# Fitting a minibinder to a GreA/GreB family elongation factor

A protein surface that mixes nonpolar side chains with charged and polar groups poses a double problem. A binder must cover the nonpolar parts without crowding them, and compensate any polar group that it takes away from water. Here the surface belongs to a GreA/GreB family elongation factor from an unclassified Halomonas, and the sequence may represent a single domain.

Target sequence: MEKIEELAAGAGGDPSVASIDRMIRIVDLSTGERRTYTLTEPGKANPRRGLVSIFSPLGAALLSSKVGEVVKVVMMGFEKEVRIIEVQ

Starting minibinder, 66 residues: QSPRERQKFRNFAQALENAQREARTASPGRRRQILRSLMERAVRDFPRYRKQPEALRRALQESLDQ

Predicted structure:
Amino acid sequence: MEKIEELAAGAGGDPSVASIDRMIRIVDLSTGERRTYTLTEPGKANPRRGLVSIFSPLGAALLSSKVGEVVKVVMMGFEKEVRIIEVQ
Amino acid sequence: QSPRERQKFRNFAQALENAQREARTASPGRRRQILRSLMERAVRDFPRYRKQPEALRRALQESLDQ
Repeated sequence: MEKIEELAAGAGGDPSVASIDRMIRIVDLSTGERRTYTLTEPGKANPRRGLVSIFSPLGAALLSSKVGEVVKVVMMGFEKEVRIIEVQ
Repeated sequence: QSPRERQKFRNFAQALENAQREARTASPGRRRQILRSLMERAVRDFPRYRKQPEALRRALQESLDQ
């Protein structure tokens, strides 16, 4: 409870950390393709608007990562390496 | 954002990936078992979602459908 709420509010301290309600920009290291997501609580997910649940493989993998980190994610059934390039 | 909490999210991401792979070829009955197991794990590792069972179920079901 406390730790998840701190991650959800973590924006107060470190602007470079992927946290709930922040926009996260990533780049696929194999293709150079850039994508933008917003991490959300499970009840707010909307893939068409780029709102990704923290209880999806992508959302769970990105949460608490920092700008510059390389993270392994599964997208469309394939494992990929992406880098966090921006968090707002 | 303790290292332990981050590791819980990474472990859960792996469990979701494994579940997605199995669910692609699973019977409807097996898919329900997979979903139930994921929900039990999510509530165990992230207790705040014990109070949001329908939202949690929907999110996990959507993940299995991808």

All structures and outcomes here are computed, with a model judging each interface, and none is measured. Each trial makes replacements in the baseline, the best design so far, and is compared with it. The first baseline is the starting design, which the model cannot place on the target with confidence.

## Helix 1 and its neighbors

What happens with F9->R/R48->Q, in the binder's helices 1 and 3? The pair is a predicted loss. One replacement trades an aromatic ring for a positive charge, and the other removes a positive charge. Neither design has a reliable pose, so contacts cannot explain the difference, and the starting design stays.

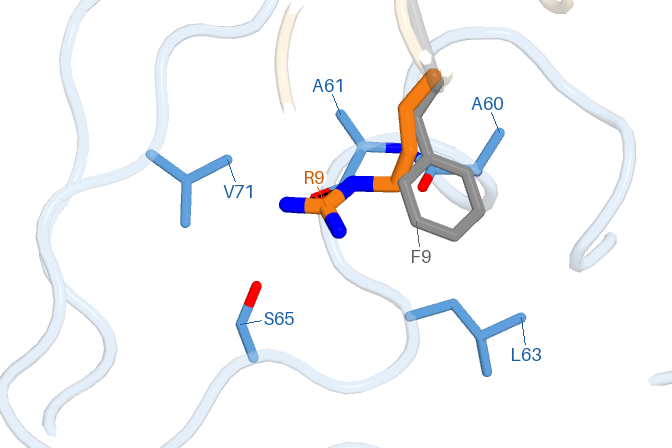
F9->R near target A60, A61 and L63, with the old binder laid onto the new pose; in close-ups the old side chain is gray, the new one orange and target residues blue. Only one of the repeated predictions is pictured each time, with dashes for its possible hydrogen bonds; the text counts only contacts that most of the models share.

How does the binder fare with R6->K/S63->R, in helices 1 and 4? It is less likely to bind, by the model. Lysine keeps the charge at position 6, while arginine adds charge and bulk at 63. The pose remains uncertain, leaving no contacts to interpret, and both are dropped.

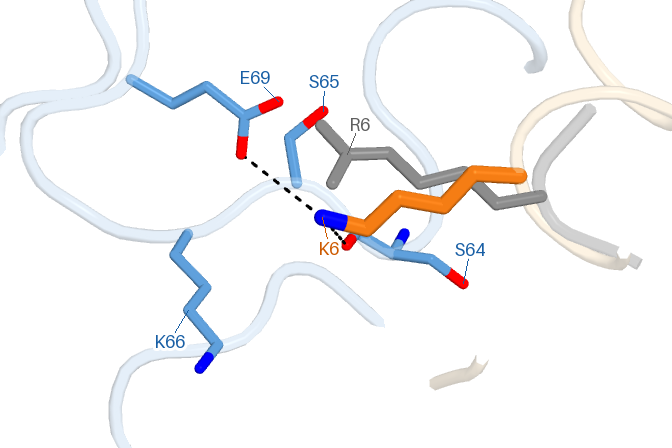
R6->K with target S64, S65, K66 and E69.

Does E5->R/F12->W, within helix 1, make a difference? The prediction is essentially unchanged. Reversing a charge and enlarging a ring still yield no dependable placement, so the trial says little about either position. The baseline stands.

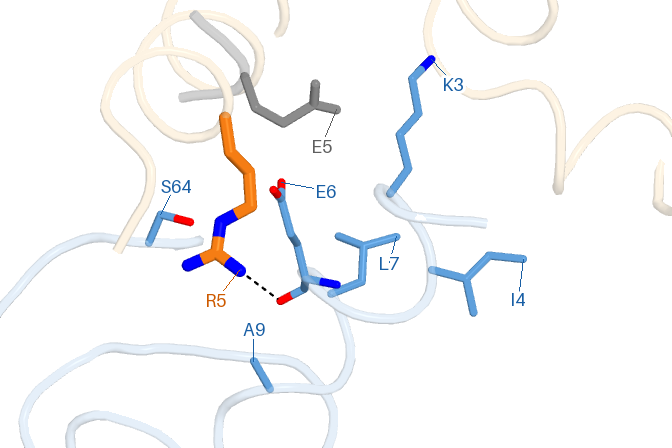
E5->R with target K3, I4, E6 and L7.

What about F12->Y/E17->A, on the same helix? This is a better predicted binder and becomes the baseline. A credible pose now appears, with binder Y12 against target F55 and binder A17 against target V74. Glutamate is costly to bury beside valine, so a small nonpolar residue plausibly suits position 17, although this trial cannot separate the two replacements.

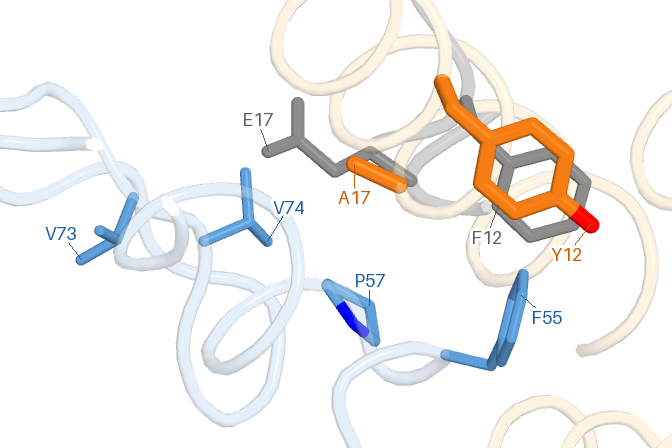
E17->A and F12->Y with target F55, P57, V73 and V74.

## Around target F55 and A60

What follows from D45->R/Y49->L, in binder helices 2 and 3? The result is a large predicted loss. Binder D45 has no steady target contact, but Y49 hydrogen-bonds to target E41 and lies against E41, P42, I54 and F55. Leucine has neither the hydroxyl nor the flat ring, which may be why the pose becomes uncertain, though the charge reversal at 45 could contribute. Neither is kept.

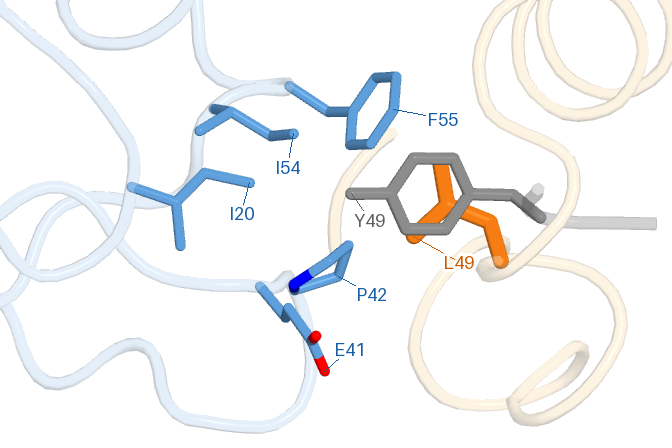
Y49->L with target E41, P42, I54 and F55.

How does A13->I alone affect helix 1? The design becomes far less likely to bind, by the model. Binder A13 sits against target A60 and A61, and with isoleucine the model no longer finds a convincing arrangement. Alanines facing each other let helices approach closely, so a branched side chain probably does not fit. A13 stays.

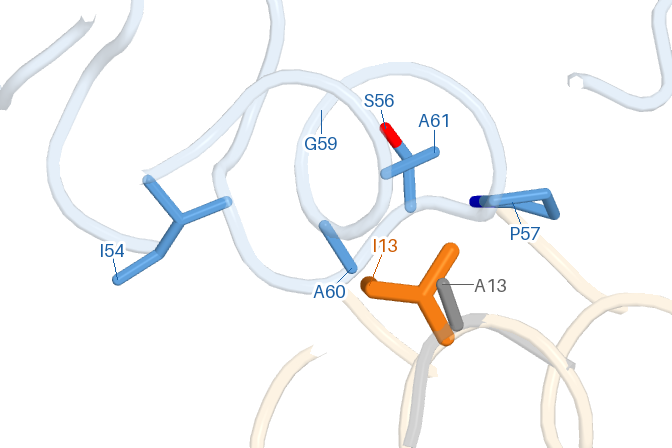
A13->I near target P57, A60 and A61, with the variant laid onto the earlier design's pose.

What is the effect of F46->K/Q66->E, in a binder loop and at the C-terminus? They make a much poorer predicted binder. Binder F46 rests on target F55, whereas Q66 has no lasting contact, and the variant cannot be placed reliably. Putting a charge where an aromatic ring covers nonpolar surface is the likelier cause. The baseline is retained.

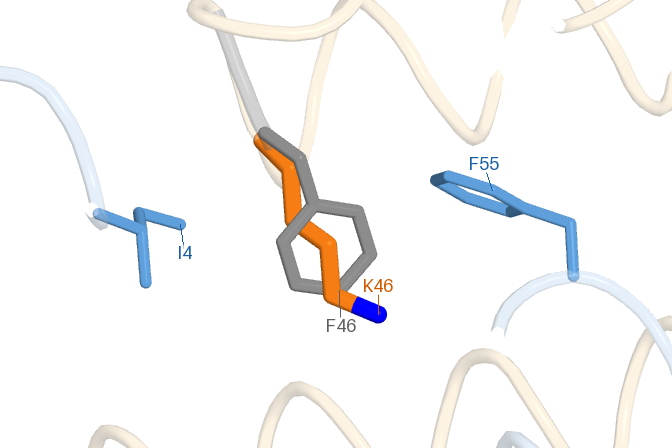
F46->K near target I4 and F55, with the variant laid onto the earlier design's pose.

And Y12->W/A55->K, in helices 1 and 4? A predicted loss results, and both are discarded. Binder Y12 lies against target F55, and binder A55 only grazes target P42 and G43; after the replacements, the pose is in doubt. Both new side chains are larger, so either might crowd the interface.

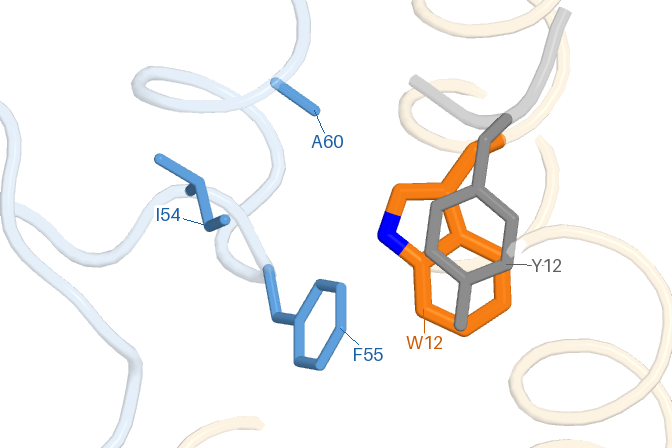
Y12->W with target I54, F55 and A60.

## The charged margins and helix 2

What comes of Y12->F/R48->K? The pair brings a predicted gain and is carried forward. Binder position 12 still meets target F55, and binder position 48 still forms a salt bridge with target E41, so the contacts do not show why it helps. Restoring phenylalanine does show that the tyrosine hydroxyl is dispensable in this design, which points to E17->A as the useful part of that earlier pair.

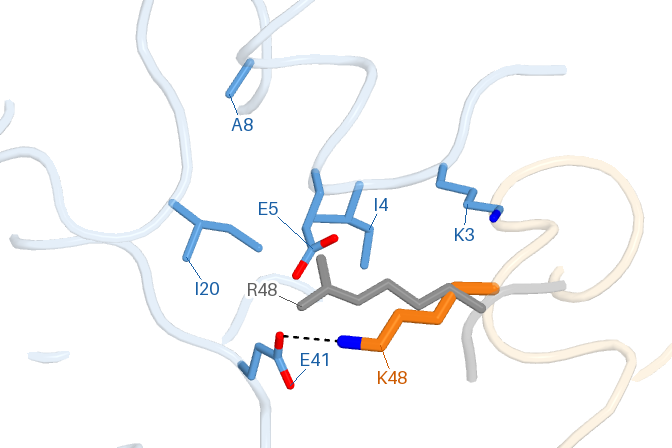
R48->K with target K3, I4, E5 and E41.

Does K8->R, in helix 1, matter? The new design is more likely to bind, by the model, and becomes the baseline. Neither lysine nor arginine at position 8 touches the target consistently, but binder K48 gains a contact with target E2. The benefit may be indirect, perhaps through arginine's somewhat greater preference for helices.

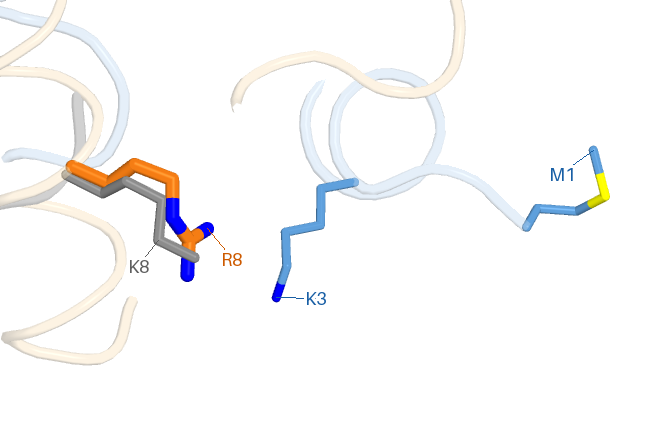
K8->R with target M1 and K3.

How does R10->S/K48->Q turn out? The predicted loss is large. Binder R10 hydrogen-bonds to target S65, forms a salt bridge with E69 and lies against V71. Binder K48 pairs with target E41 and touches E2, with a backbone hydrogen bond there as well. The variant has no trustworthy pose. Neutral side chains cannot make these salt bridges, a plausible cause that cannot be assigned to one position. Both basic residues stay.

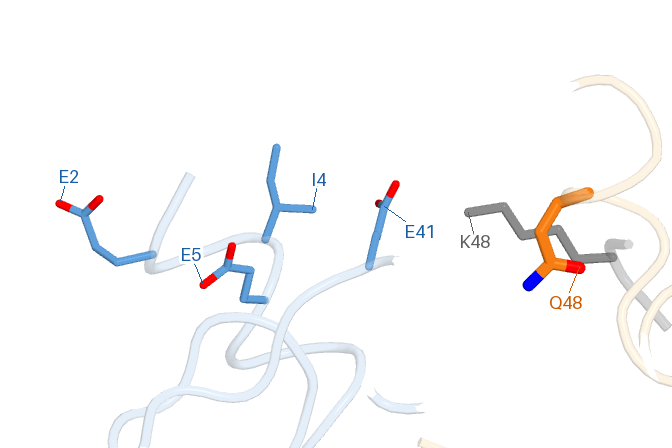
K48->Q with target E2, I4, E5 and E41.

What do M39->E/D45->V do in helix 2? Together they give a better predicted binder, and both enter the baseline. Neither position has a steady target contact before or after, so the interface offers no explanation; an effect on the binder's own fold is possible. Binder K48 also loses its contact with target E2, suggesting that this contact is not essential.

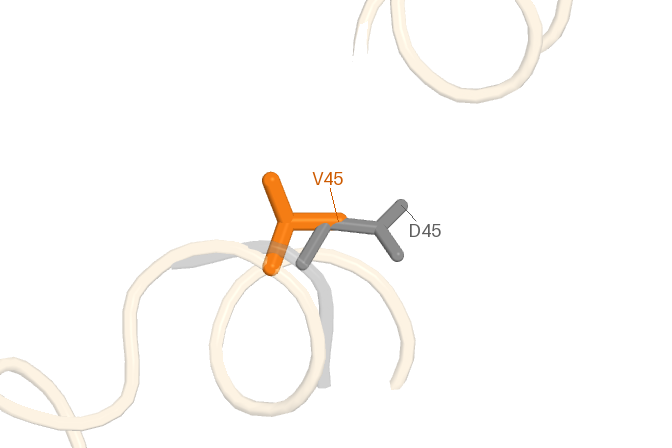
D45->V, with no target residue close enough to be drawn.

## Helices 1 and 4 along the target

Does E62->N, in helix 4, shift the prediction? The design is about as likely to bind as before, by the model. Binder E62 only brushes target P42, and asparagine makes no steady contact. Charge and length seem to matter little at this edge, and the baseline keeps E62.

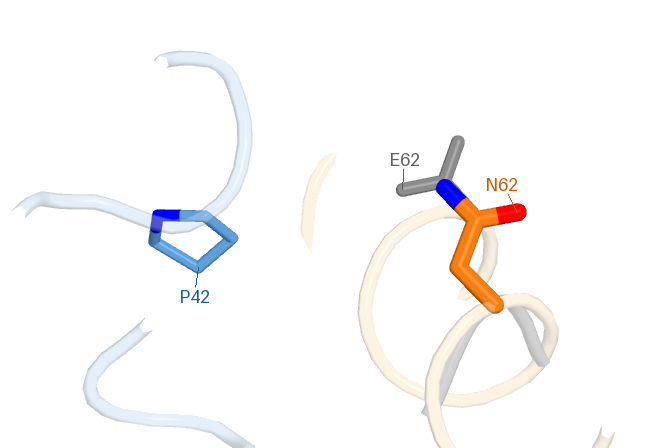
E62->N with target P42.

What happens to helix 1 with R6->S/L16->F? The variant is a far poorer predicted binder and is set aside. Binder R6 lies against target S64 and forms a salt bridge with E69; serine offers only a hydrogen bond to the S64 backbone. Binder F16 touches target F55, S56 and P57 just as leucine does, but binder A13 loses contact with P57. The missing salt bridge, a nudge from the larger ring, or both could account for the result.

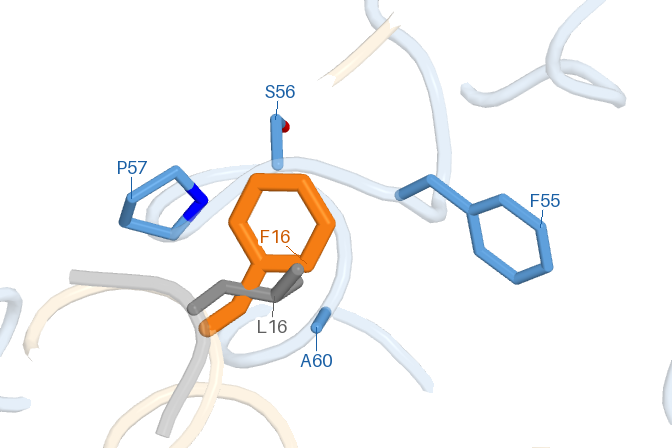
L16->F with target F55, S56, P57 and A60.

How is A13->R/S63->D received? By the model, binding becomes much less likely. In the baseline, binder A13 nestles against target P57, A60 and A61, and binder S63 hydrogen-bonds to the backbone of target F55. The variant has no settled pose. Arginine, like isoleucine, is probably too large for position 13, while aspartate would bring a charge to the backbone and cannot donate a hydrogen bond as serine can. Either could be responsible, and neither is adopted.

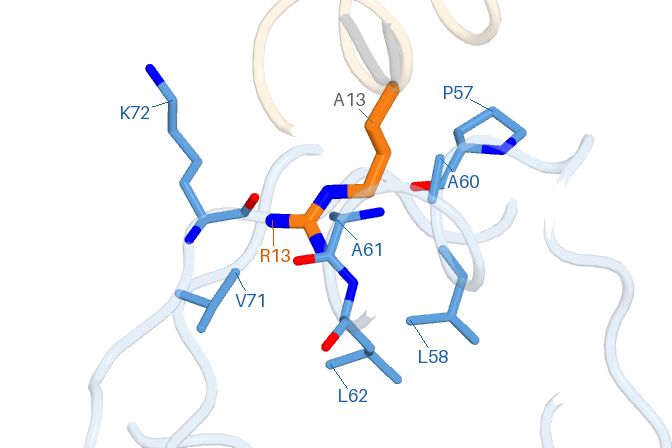
A13->R near target P57, A60, A61 and V71, with the variant laid onto the earlier design's pose.

What about L56->T/L60->F, both in helix 4? This is a predicted loss, so the leucines remain. Both binder positions touch target F55 before and after. New contacts even appear, from binder F12 to target A60, binder A42 to target F55, and binder Y49 to target P42. The contacts alone do not explain the loss, but threonine is more polar and less suited to a helix, and phenylalanine may distort the fit.

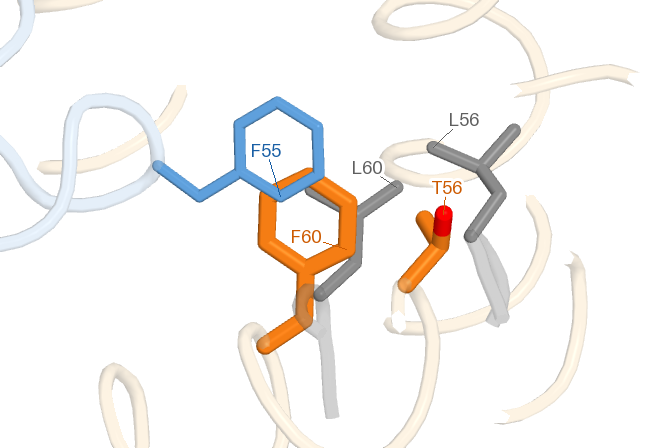
L56->T and L60->F with target F55.

## The complex and what the target favors

The best design is the baseline established by M39->E/D45->V. It carries K8->R/E17->A/M39->E/D45->V/R48->K relative to the start, is a far better predicted binder, and has a confidently modelled interface.

Final sequence: QSPRERQRFRNFAQALANAQREARTASPGRRRQILRSLEERAVRVFPKYRKQPEALRRALQESLDQ

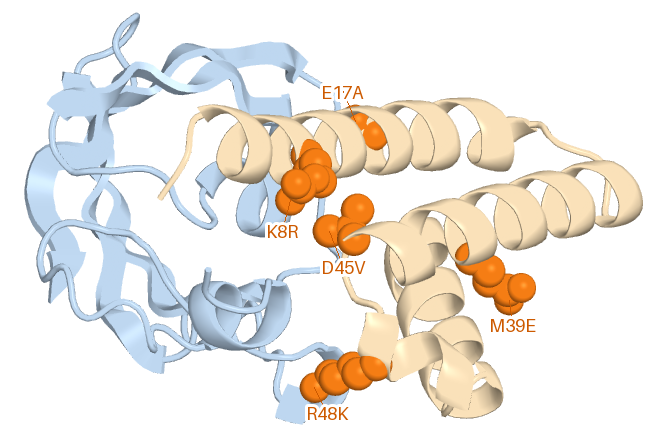
The whole final complex, with the target pale blue, the binder pale orange and side chains that differ from the start as orange spheres.

The predictions favor a nonpolar enclosure for target F55, formed by binder F12, L16, F46, Y49, L56, A59 and L60. Aromatic residues at 46 and 49 and leucines at 16, 56 and 60 appear to suit it, though each was tested only alongside another replacement. Binder S63 adds a hydrogen bond to the F55 backbone, and binder F9 and F46 cover target L63.

Along helix 1, small side chains are favored. Alanine at binder position 13, facing target P57, A60 and A61, has the most direct support. Alanine at 17 also seems to suit target P57 and V74. At the margins, the predictions favor positive partners for the target's glutamates: binder R6 and R10 for E69, and binder K48 for E41.

The changes to avoid, by these predictions, are bulk at binder position 13 and, less certainly, glutamate at 17, charge in the enclosure around target F55, and neutral replacements for the salt-bridging residues.